# Refining a minibinder against a YfiR family protein

The starting design is a 65-residue minibinder that lays its fourth strand alongside a strand of the target, a YfiR family protein from Pectobacteriaceae. All structures and outcomes here are computed, not measured in a laboratory.

Target sequence: MIKKRTLFVAFITALTLNFSWAHTPDLQDDLAQVAASDVRRTVSGIISYSRWPIFHNKKPLLCVFASSHFLSALITPPYLQEKAVFEAIKVENSEEFLSSGCDVVYFGEENEAQQMAIINRVQGQPLLTISEQSPRCLGGSSFCLIFADKRVSFSINMDALVRTGIRVNPDVLILAKTRDEHCE

Starting design: MSEEIRIVVPNLRLPDGSEVEVHLIFRDEAKARRFLREAREAVRRGNPPMKRVVEKFEEFFAAAQ

In silico complex, binder last:
Amino acid sequence: MIKKRTLFVAFITALTLNFSWAHTPDLQDDLAQVAASDVRRTVSGIISYSRWPIFHNKKPLLCVFASSHFLSALITPPYLQEKAVFEAIKVENSEEFLSSGCDVVYFGEENEAQQMAIINRVQGQPLLTISEQSPRCLGGSSFCLIFADKRVSFSINMDALVRTGIRVNPDVLILAKTRDEHCE
Amino acid sequence: MSEEIRIVVPNLRLPDGSEVEVHLIFRDEAKARRFLREAREAVRRGNPPMKRVVEKFEEFFAAAQ
């Protein structure tokens, strides 16, 4: 009896393994395998390399949509708060986002069309845009996190970034604003 | 649409000294080549970090013909 069930389970396991090799991407599984501290470090790096055209003084304000998987990691101050390169708040919706004076936005479950609709409402103000759940990075945010092999990497949508007027420094990018510079 | 240009730059250094893989996405080849021209100019003006980025662009375009 046990051997019969073992053979049946092995057969089913073999089918599931083949399906897994068919590579059905599952963003939620990828998100769950990544250390939240790695996401915070990557977001901090992106922000640290960015320069707003209207500069001065305070740490950038990061507004994190409540739908975000890494919300807690991003809004919770580090143990040594003076080393944080940004201040963060949670925003529940686009109206709260628009009233909060955000320098950076972090999108969660908002799709690229929703992201673009929100971004378009802040025209004329430089906004750094980051998305955790837009792996193709073809619309909406300028920076899109990639979660693979338990690691965080990211894509930069160069057309979107140029439109922000935000400059990104040498180890990420220095030329992000080069062409809308006819307005410089 | 599915014509985007994706240039992969491995081991881009973050401010804390860690390295991350970065994908540069352009809507079309003309925008990618314009960026490459500007990146080459930055290297000529003494921006050494851009050398690695230029190398990856050149590898991409050589492979694509």
């Amino acid at each position: 009896m046990i051997k019969k069930r073992t053979l049946f389970v092995a057969f089913i396991t073999a089918l599931t393994l083949n399906f897994s090799w068919a590579h059905t991407p599952d963003l939620q599984d990828d998100l769950a395998q990544v250390a939240a501290s790695d996401v915070r470090r990557t977001v901090s790096g992106i922000i640290s390399y960015s320069r707003w055209p209207i500069f001065h003084n305070k740490k950038p304000l990061l507004c994190v949509f409540a739908s975000s998987h890494f919300l807690s990691a991003l809004i919770t101050p580090p143990y040594l708060q003076e080393k944080a390169v940004f201040e963060a708040i949670k925003v529940e919706n686009s109206e709260e986002f628009l009233s909060s004076g955000c320098d950076v936005v972090y999108f969660g479950e908002e799709n690229e069309a929703q992201q673009m609709a929100i971004i378009n409402r802040v025209q004329g103000q430089p906004l750094l845009t980051i998305s955790e759940q837009s792996p193709r990075c073809l619309g909406g945010s300028s920076f899109c996190l990639i979660f693979a092999d338990k690691r965080v990497s990211f894509s930069i949508n160069m057309d979107a970034l140029v439109r922000t007027g935000i400059r990104v420094n040498p180890d990420v990018l220095i030329l992000a604003k080069t062409r809308d510079e006819h307005c410089e | 649409m599915s014509e985007e240009i994706r240039i992969v730059v491995p081991n881009l250094r973050l401010p804390d000294g860690s390295e991350v893989e970065v994908h540069l996405i352009f809507r079309d080849e003309a925008k990618a080549r314009r960026f490459l021209r500007e990146a080459r100019e930055a290297v000529r003006r003494g921006n050494p970090p851009m050398k690695r980025v230029v190398e990856k662009f050149e590898e991409f375009f050589a492979a694509a013909q």

Binder residues Glu21, His23 and Ile25 form backbone hydrogen bonds with target Phe154, Ile156 and Met158. Binder Pro15 rests against target Gly45 and Tyr49, while the binder's first helix reaches target Met158 and Asp159. Each step is compared with the template, the best design so far. Residues belong to the binder unless labelled as the target's.

## Step 1: isoleucine in place of Val20, tryptophan in place of His23, arginine in place of Ala39

If the binder takes on these changes, its engagement with the target will likely be greatly impaired. Ile20 adds contacts with target Thr42 and Val152, and Arg39 only grazes target Pro170. Trp23 keeps the strand pairing but loses target Ile146, while Arg6 loses its hydrogen bond to target Ser155. The large indole may fit poorly here.

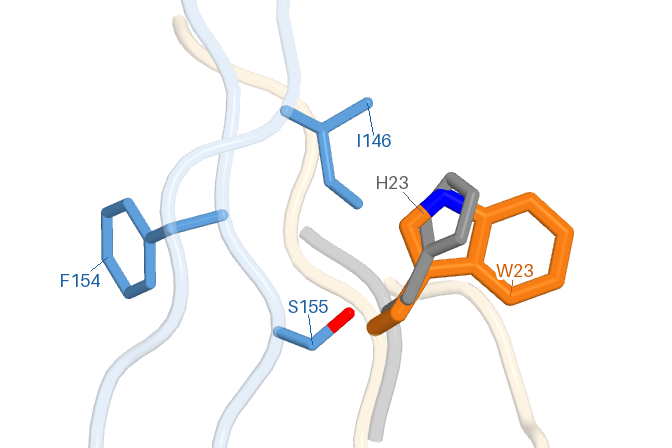
Tryptophan (orange) in place of His23 (gray), with target Ile146, Phe154 and Ser155 (blue). Throughout, dashed lines are the polar contacts of just the one model drawn; a bond that most other predictions lack is treated as absent in the text.

## Step 2: glutamine in place of Arg13, glutamate in place of Pro15, phenylalanine in place of His23

The modelled complex seems far more loosely bound. Phe23 preserves the histidine's contacts. Gln13 moves its backbone hydrogen bond from target Tyr49 to target Ala176, and Glu15 trades packing on target Gly45 and Tyr49 for a salt bridge with target Arg179. These new polar contacts may not repay the lost grip on the target helix.

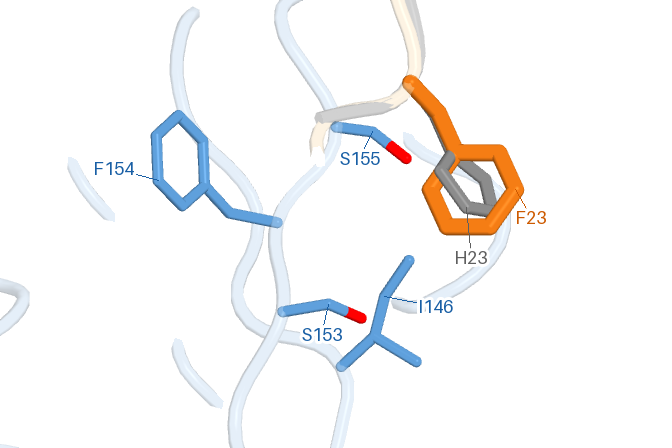
Phenylalanine in place of His23, with target Ile146, Phe154 and Ser155.

## Step 3: arginine in place of Leu12, phenylalanine in place of Val22, valine in place of Ala39

This variant's predicted binding falls far below the template's. No reliable pose emerges, so contacts cannot explain the result. Of the three original residues, only Val22 touches the target steadily, at target Phe154 and Ile156, where a ring might be too bulky.

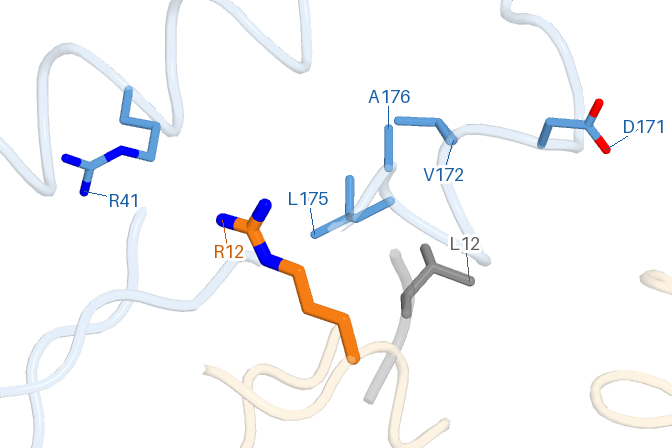
Arginine in place of Leu12, with target Asp171, Val172 and Leu175.

## Step 4: methionine in place of Leu12, lysine in place of Glu38

Predicted binding moves upward, and both changes enter the template. In the second strand, Met12 reaches target Leu173, where leucine has no steady partner. Its flexible, nonpolar chain plausibly suits this hydrophobic loop. Position 38 makes no lasting contact either way, though its charge reversal may contribute.

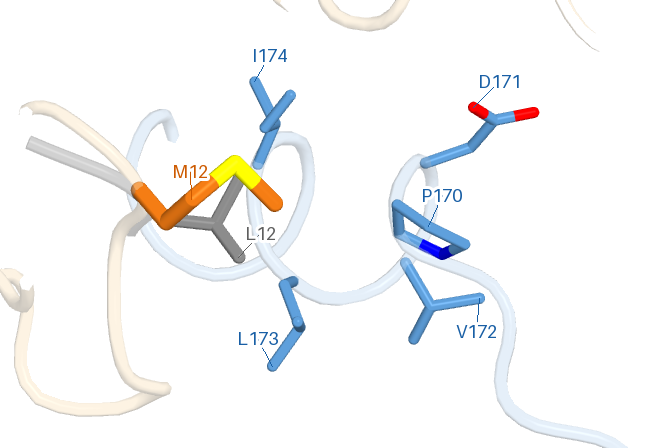
Methionine in place of Leu12, with target Val172, Leu173 and Ile174.

## Step 5: lysine in place of Leu24, arginine in place of Asn47

With this pair, engagement will likely be much weaker. Leu24 packs against target Ile156 and Met158, which lysine scarcely reaches, and a charge probably suits that nonpolar surface poorly. Arg47 also gives up the asparagine's hydrogen bond to target Asp171.

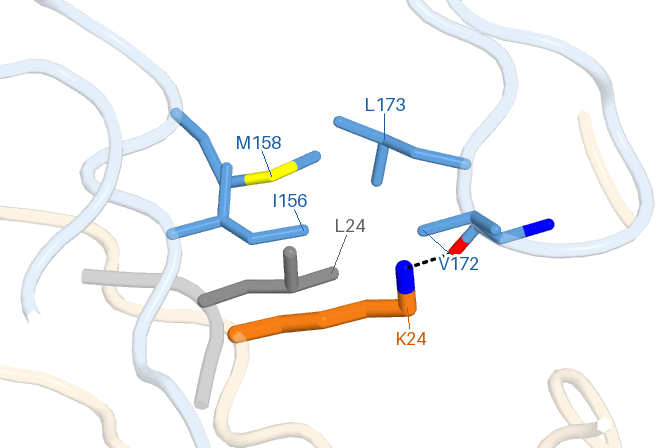
Lysine in place of Leu24, with target Ile156 and Met158.

## Step 6: arginine in place of Glu4, threonine in place of Val9, alanine in place of Leu36

The complex seems more loosely bound in the prediction. Arg4 replaces packing on target Leu138 with a hydrogen bond to its backbone and a salt bridge to target Asp159, and Met12 gains contacts. None of this explains the decline. Positions 9 and 36 make no steady target contact, so the cost may lie within the binder's fold.

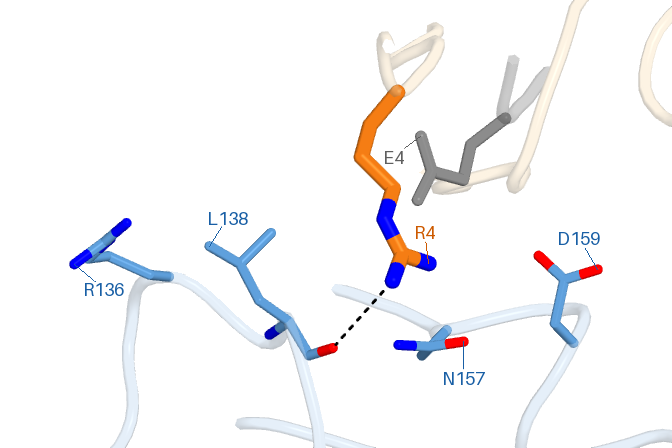
Arginine in place of Glu4, with target Leu138 and Asp159.

## Step 7: leucine in place of Glu4, His23 and Pro49

The variant is predicted to underperform the template by a wide margin. Leu4 still meets target Leu138, and Leu49 only brushes the target, as proline does. Leu23 loses target Ile146, the binder shifts, and Arg6 loses its hydrogen bonds to target Arg136 and Ser155. As in step 1, the surroundings of position 23 appear disturbed.

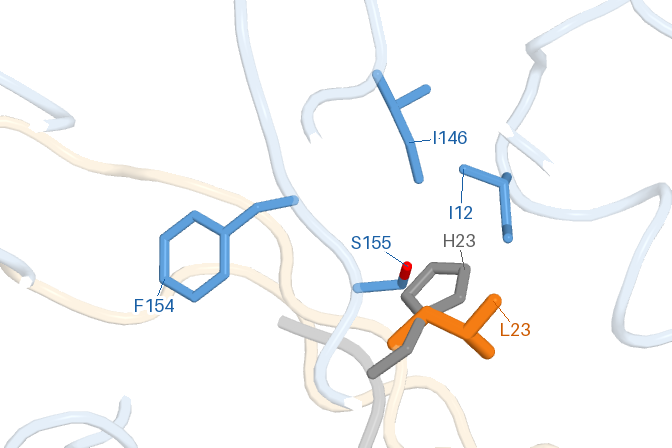
Leucine in place of His23, with target Ile146, Phe154 and Ser155.

## Step 8: lysine in place of Arg6, isoleucine in place of Leu14, arginine in place of Asn47

The direction of computed binding is sharply downward. Lys6 makes neither of the first strand's hydrogen bonds to target Arg136 and Ser155, suggesting that positive charge alone cannot replace arginine's forked tip. Arg47 again loses target Asp171. Ile14 adds target Tyr49, but Val20 comes away from target Ser153 and Phe154.

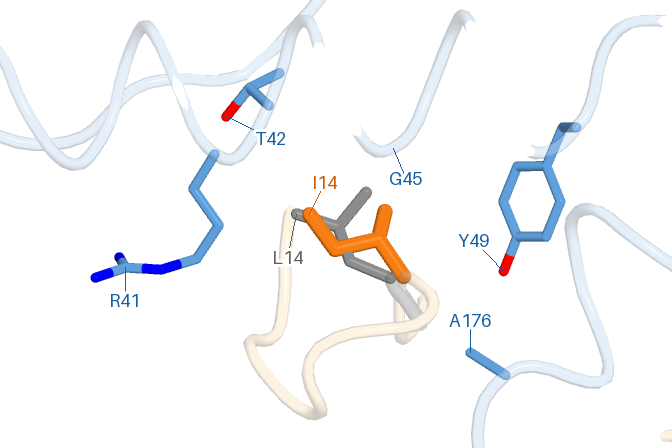
Isoleucine in place of Leu14, with target Arg41 and Tyr49.

## Step 9: glutamine in place of Leu14, lysine in place of Val22, proline in place of Met50

These changes will likely impair engagement severely. Gln14 adds a backbone contact, hydrogen-bonding to target Arg41. Lys22 leaves target Ile156 and bonds to the backbone of target Asp171 and Val172, probably bringing charge into a hydrophobic site. Pro50 loses the methionine's packing on target Pro170 and Asp171, and the pose shifts.

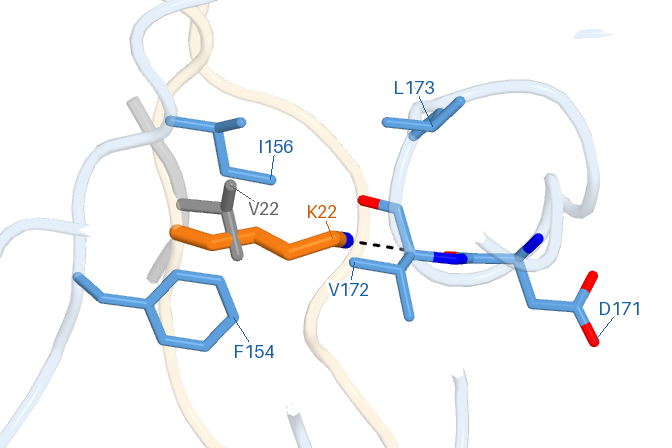
Lysine in place of Val22, with target Phe154, Ile156, Asp171 and Val172.

## Step 10: histidine in place of Leu14, glutamine in place of Glu21

The computed complex seems less tightly bound. His14 leaves target Arg41 to pack on target Thr42 and hydrogen-bond to target Tyr49. Gln21 keeps its backbone bond to target Phe154, while Arg27 stops packing on target Asp159. These exchanges offer no clear cause.

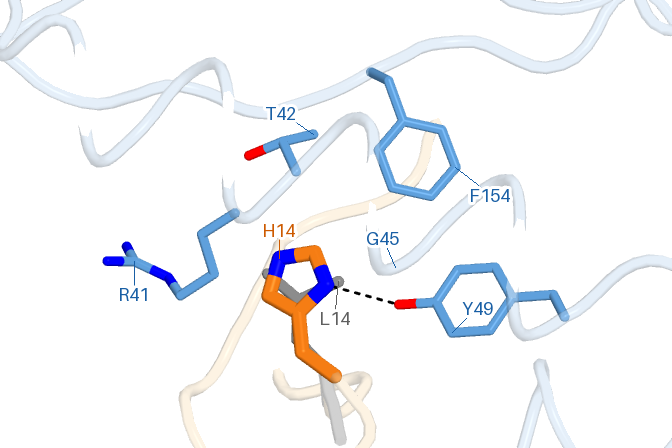
Histidine in place of Leu14, with target Arg41, Thr42 and Tyr49.

## Step 11: phenylalanine in place of Glu21, glutamate in place of Asn47

Predicted binding trails the template's badly. Phe21 swaps the backbone pairing with target Phe154 for a bond to target Ser153, and Val20 also loses target Phe154, suggesting a frayed strand pairing. Glu47 moves from target Asp171, which may repel it, to target Ala176 and Lys177.

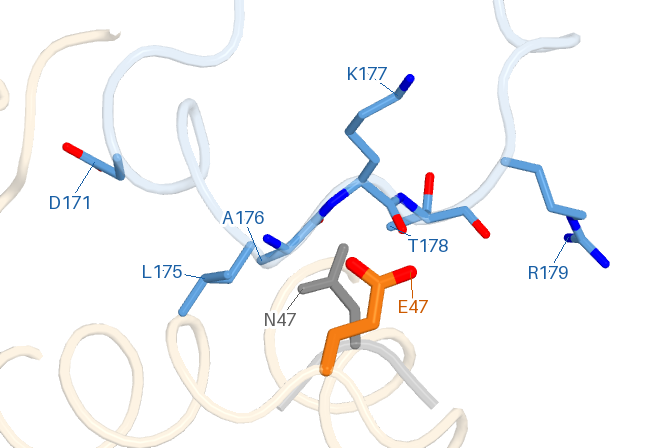
Glutamate in place of Asn47, with target Asp171, Ala176 and Lys177.

## Step 12: phenylalanine in place of Lys31, tyrosine in place of Phe35, leucine in place of Lys38

Expected binding rises, and all three first-helix changes are carried forward. Phe31 gives up a salt bridge with target Asp159 but spreads across target Met158, Asp159 and Val162. Tyr35 extends from target Met158 to target Ile174 and Leu175, and Leu38 lightly touches target Ile174. Covering this nonpolar patch probably outweighs the lost charge pair.

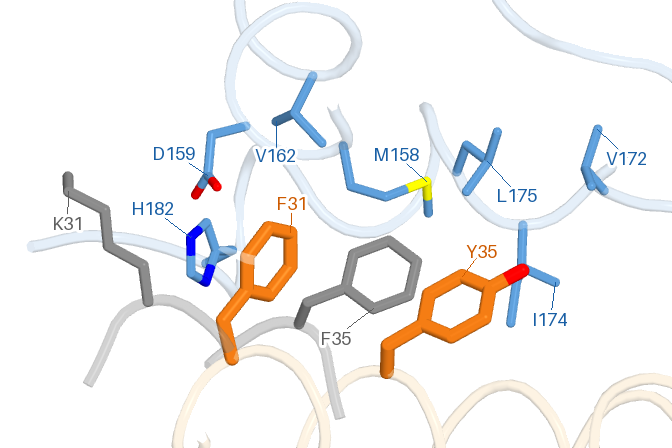
Tyrosine in place of Phe35 and phenylalanine in place of Lys31, with target Met158, Val162, Ile174 and Leu175.

## Step 13: valine in place of Ile5, glycine in place of Arg45, asparagine in place of Pro49

Engagement will likely be enhanced, and this variant becomes the template. In the second helix, Pro49 merely packs on target Asp171, whereas Asn49 hydrogen-bonds to the backbone of target Asp171 and Val172. Its amide appears to suit the loop's exposed peptide groups. Pro15 and Met50 gain contacts with that loop, while several with the target helix lapse. Positions 5 and 45 make no steady contact but may act indirectly.

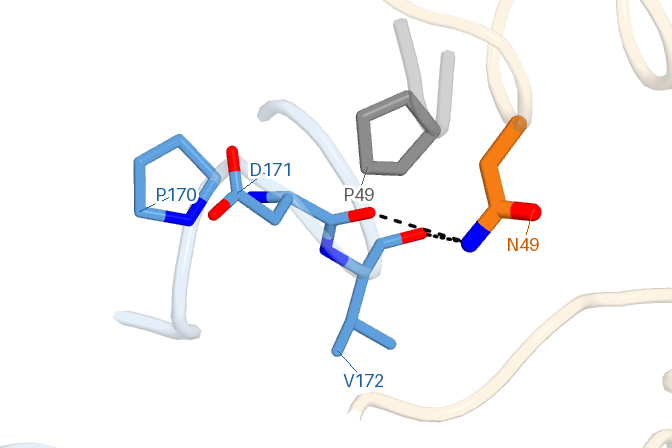
Asparagine in place of Pro49, with target Asp171 and Val172.

## Step 14: tyrosine in place of Phe31, phenylalanine in place of Tyr35, proline in place of Asn49

The predicted complex seems much more loosely bound. Tyr31 retains the phenylalanine's partners. Phe35 still packs but loses the tyrosine's hydrogen bond to the backbone of target Ile174, and Pro49 forfeits both of the asparagine's. Losing these anchors on one target loop is the likeliest cause.

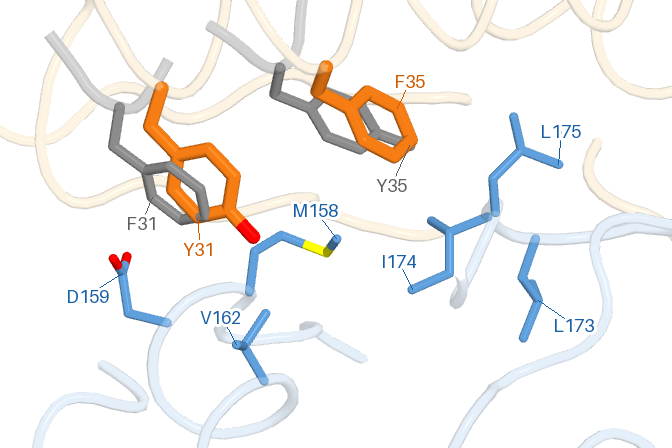
Tyrosine in place of Phe31 and phenylalanine in place of Tyr35, with target Met158, Asp159 and Ile174.

## Step 15: leucine in place of Met12, threonine in place of Tyr35, tyrosine in place of Glu41

This variant underperforms the template in predicted binding. Thr35 loses the packing on target Met158 and Ile174 and the hydrogen bond to the latter, probably because its hydroxyl sits on too short a side chain. Leu12 packs on target Val172, which methionine by now only skims, and position 41 remains without a steady partner.

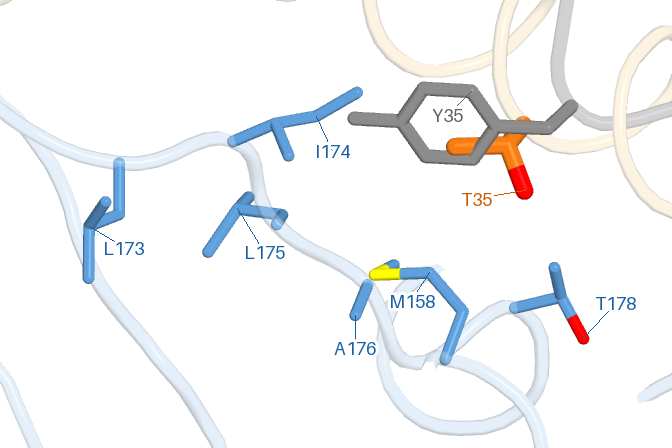
Threonine in place of Tyr35, with target Met158, Ile174 and Leu175.

## The final design

The best design comes from step 13 and carries Val5, Met12, Phe31, Tyr35, Leu38, Gly45 and Asn49. Its modelled interface is confident, and it is predicted to bind far better than the start.

Final design: MSEEVRIVVPNMRLPDGSEVEVHLIFRDEAFARRYLRLAREAVRGGNPNMKRVVEKFEEFFAAAQ

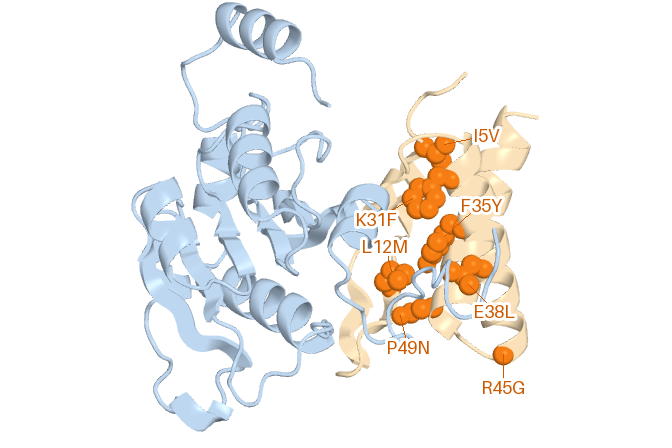
The final complex, with the target in pale blue, the binder in pale orange and changed side chains as orange spheres.

## What the target asks of a binder

The predictions favor an intact strand pairing from positions 21 to 25, with nonpolar Val22 and Leu24 against target Phe154, Ile156 and Met158. His23 covers target Ile146, Arg6 bonds to target Arg136, and Leu14 and Pro15 rest on target Tyr49.

They also favor large hydrophobic side chains at 31, 35, 38 and 50, covering target Met158 and Leu173 to Leu175. Tyr35, Asn47 and Asn49 supply hydrogen bonds to the backbone of the target loop from Pro170 to Ile174.

The changes to avoid appear to be lysine at 22 or 24, a charge at 47, a small residue at 35 and any loss of those loop hydrogen bonds. New salt bridges do not ensure a predicted gain. Every step combines changes, so each single-position preference remains an inference.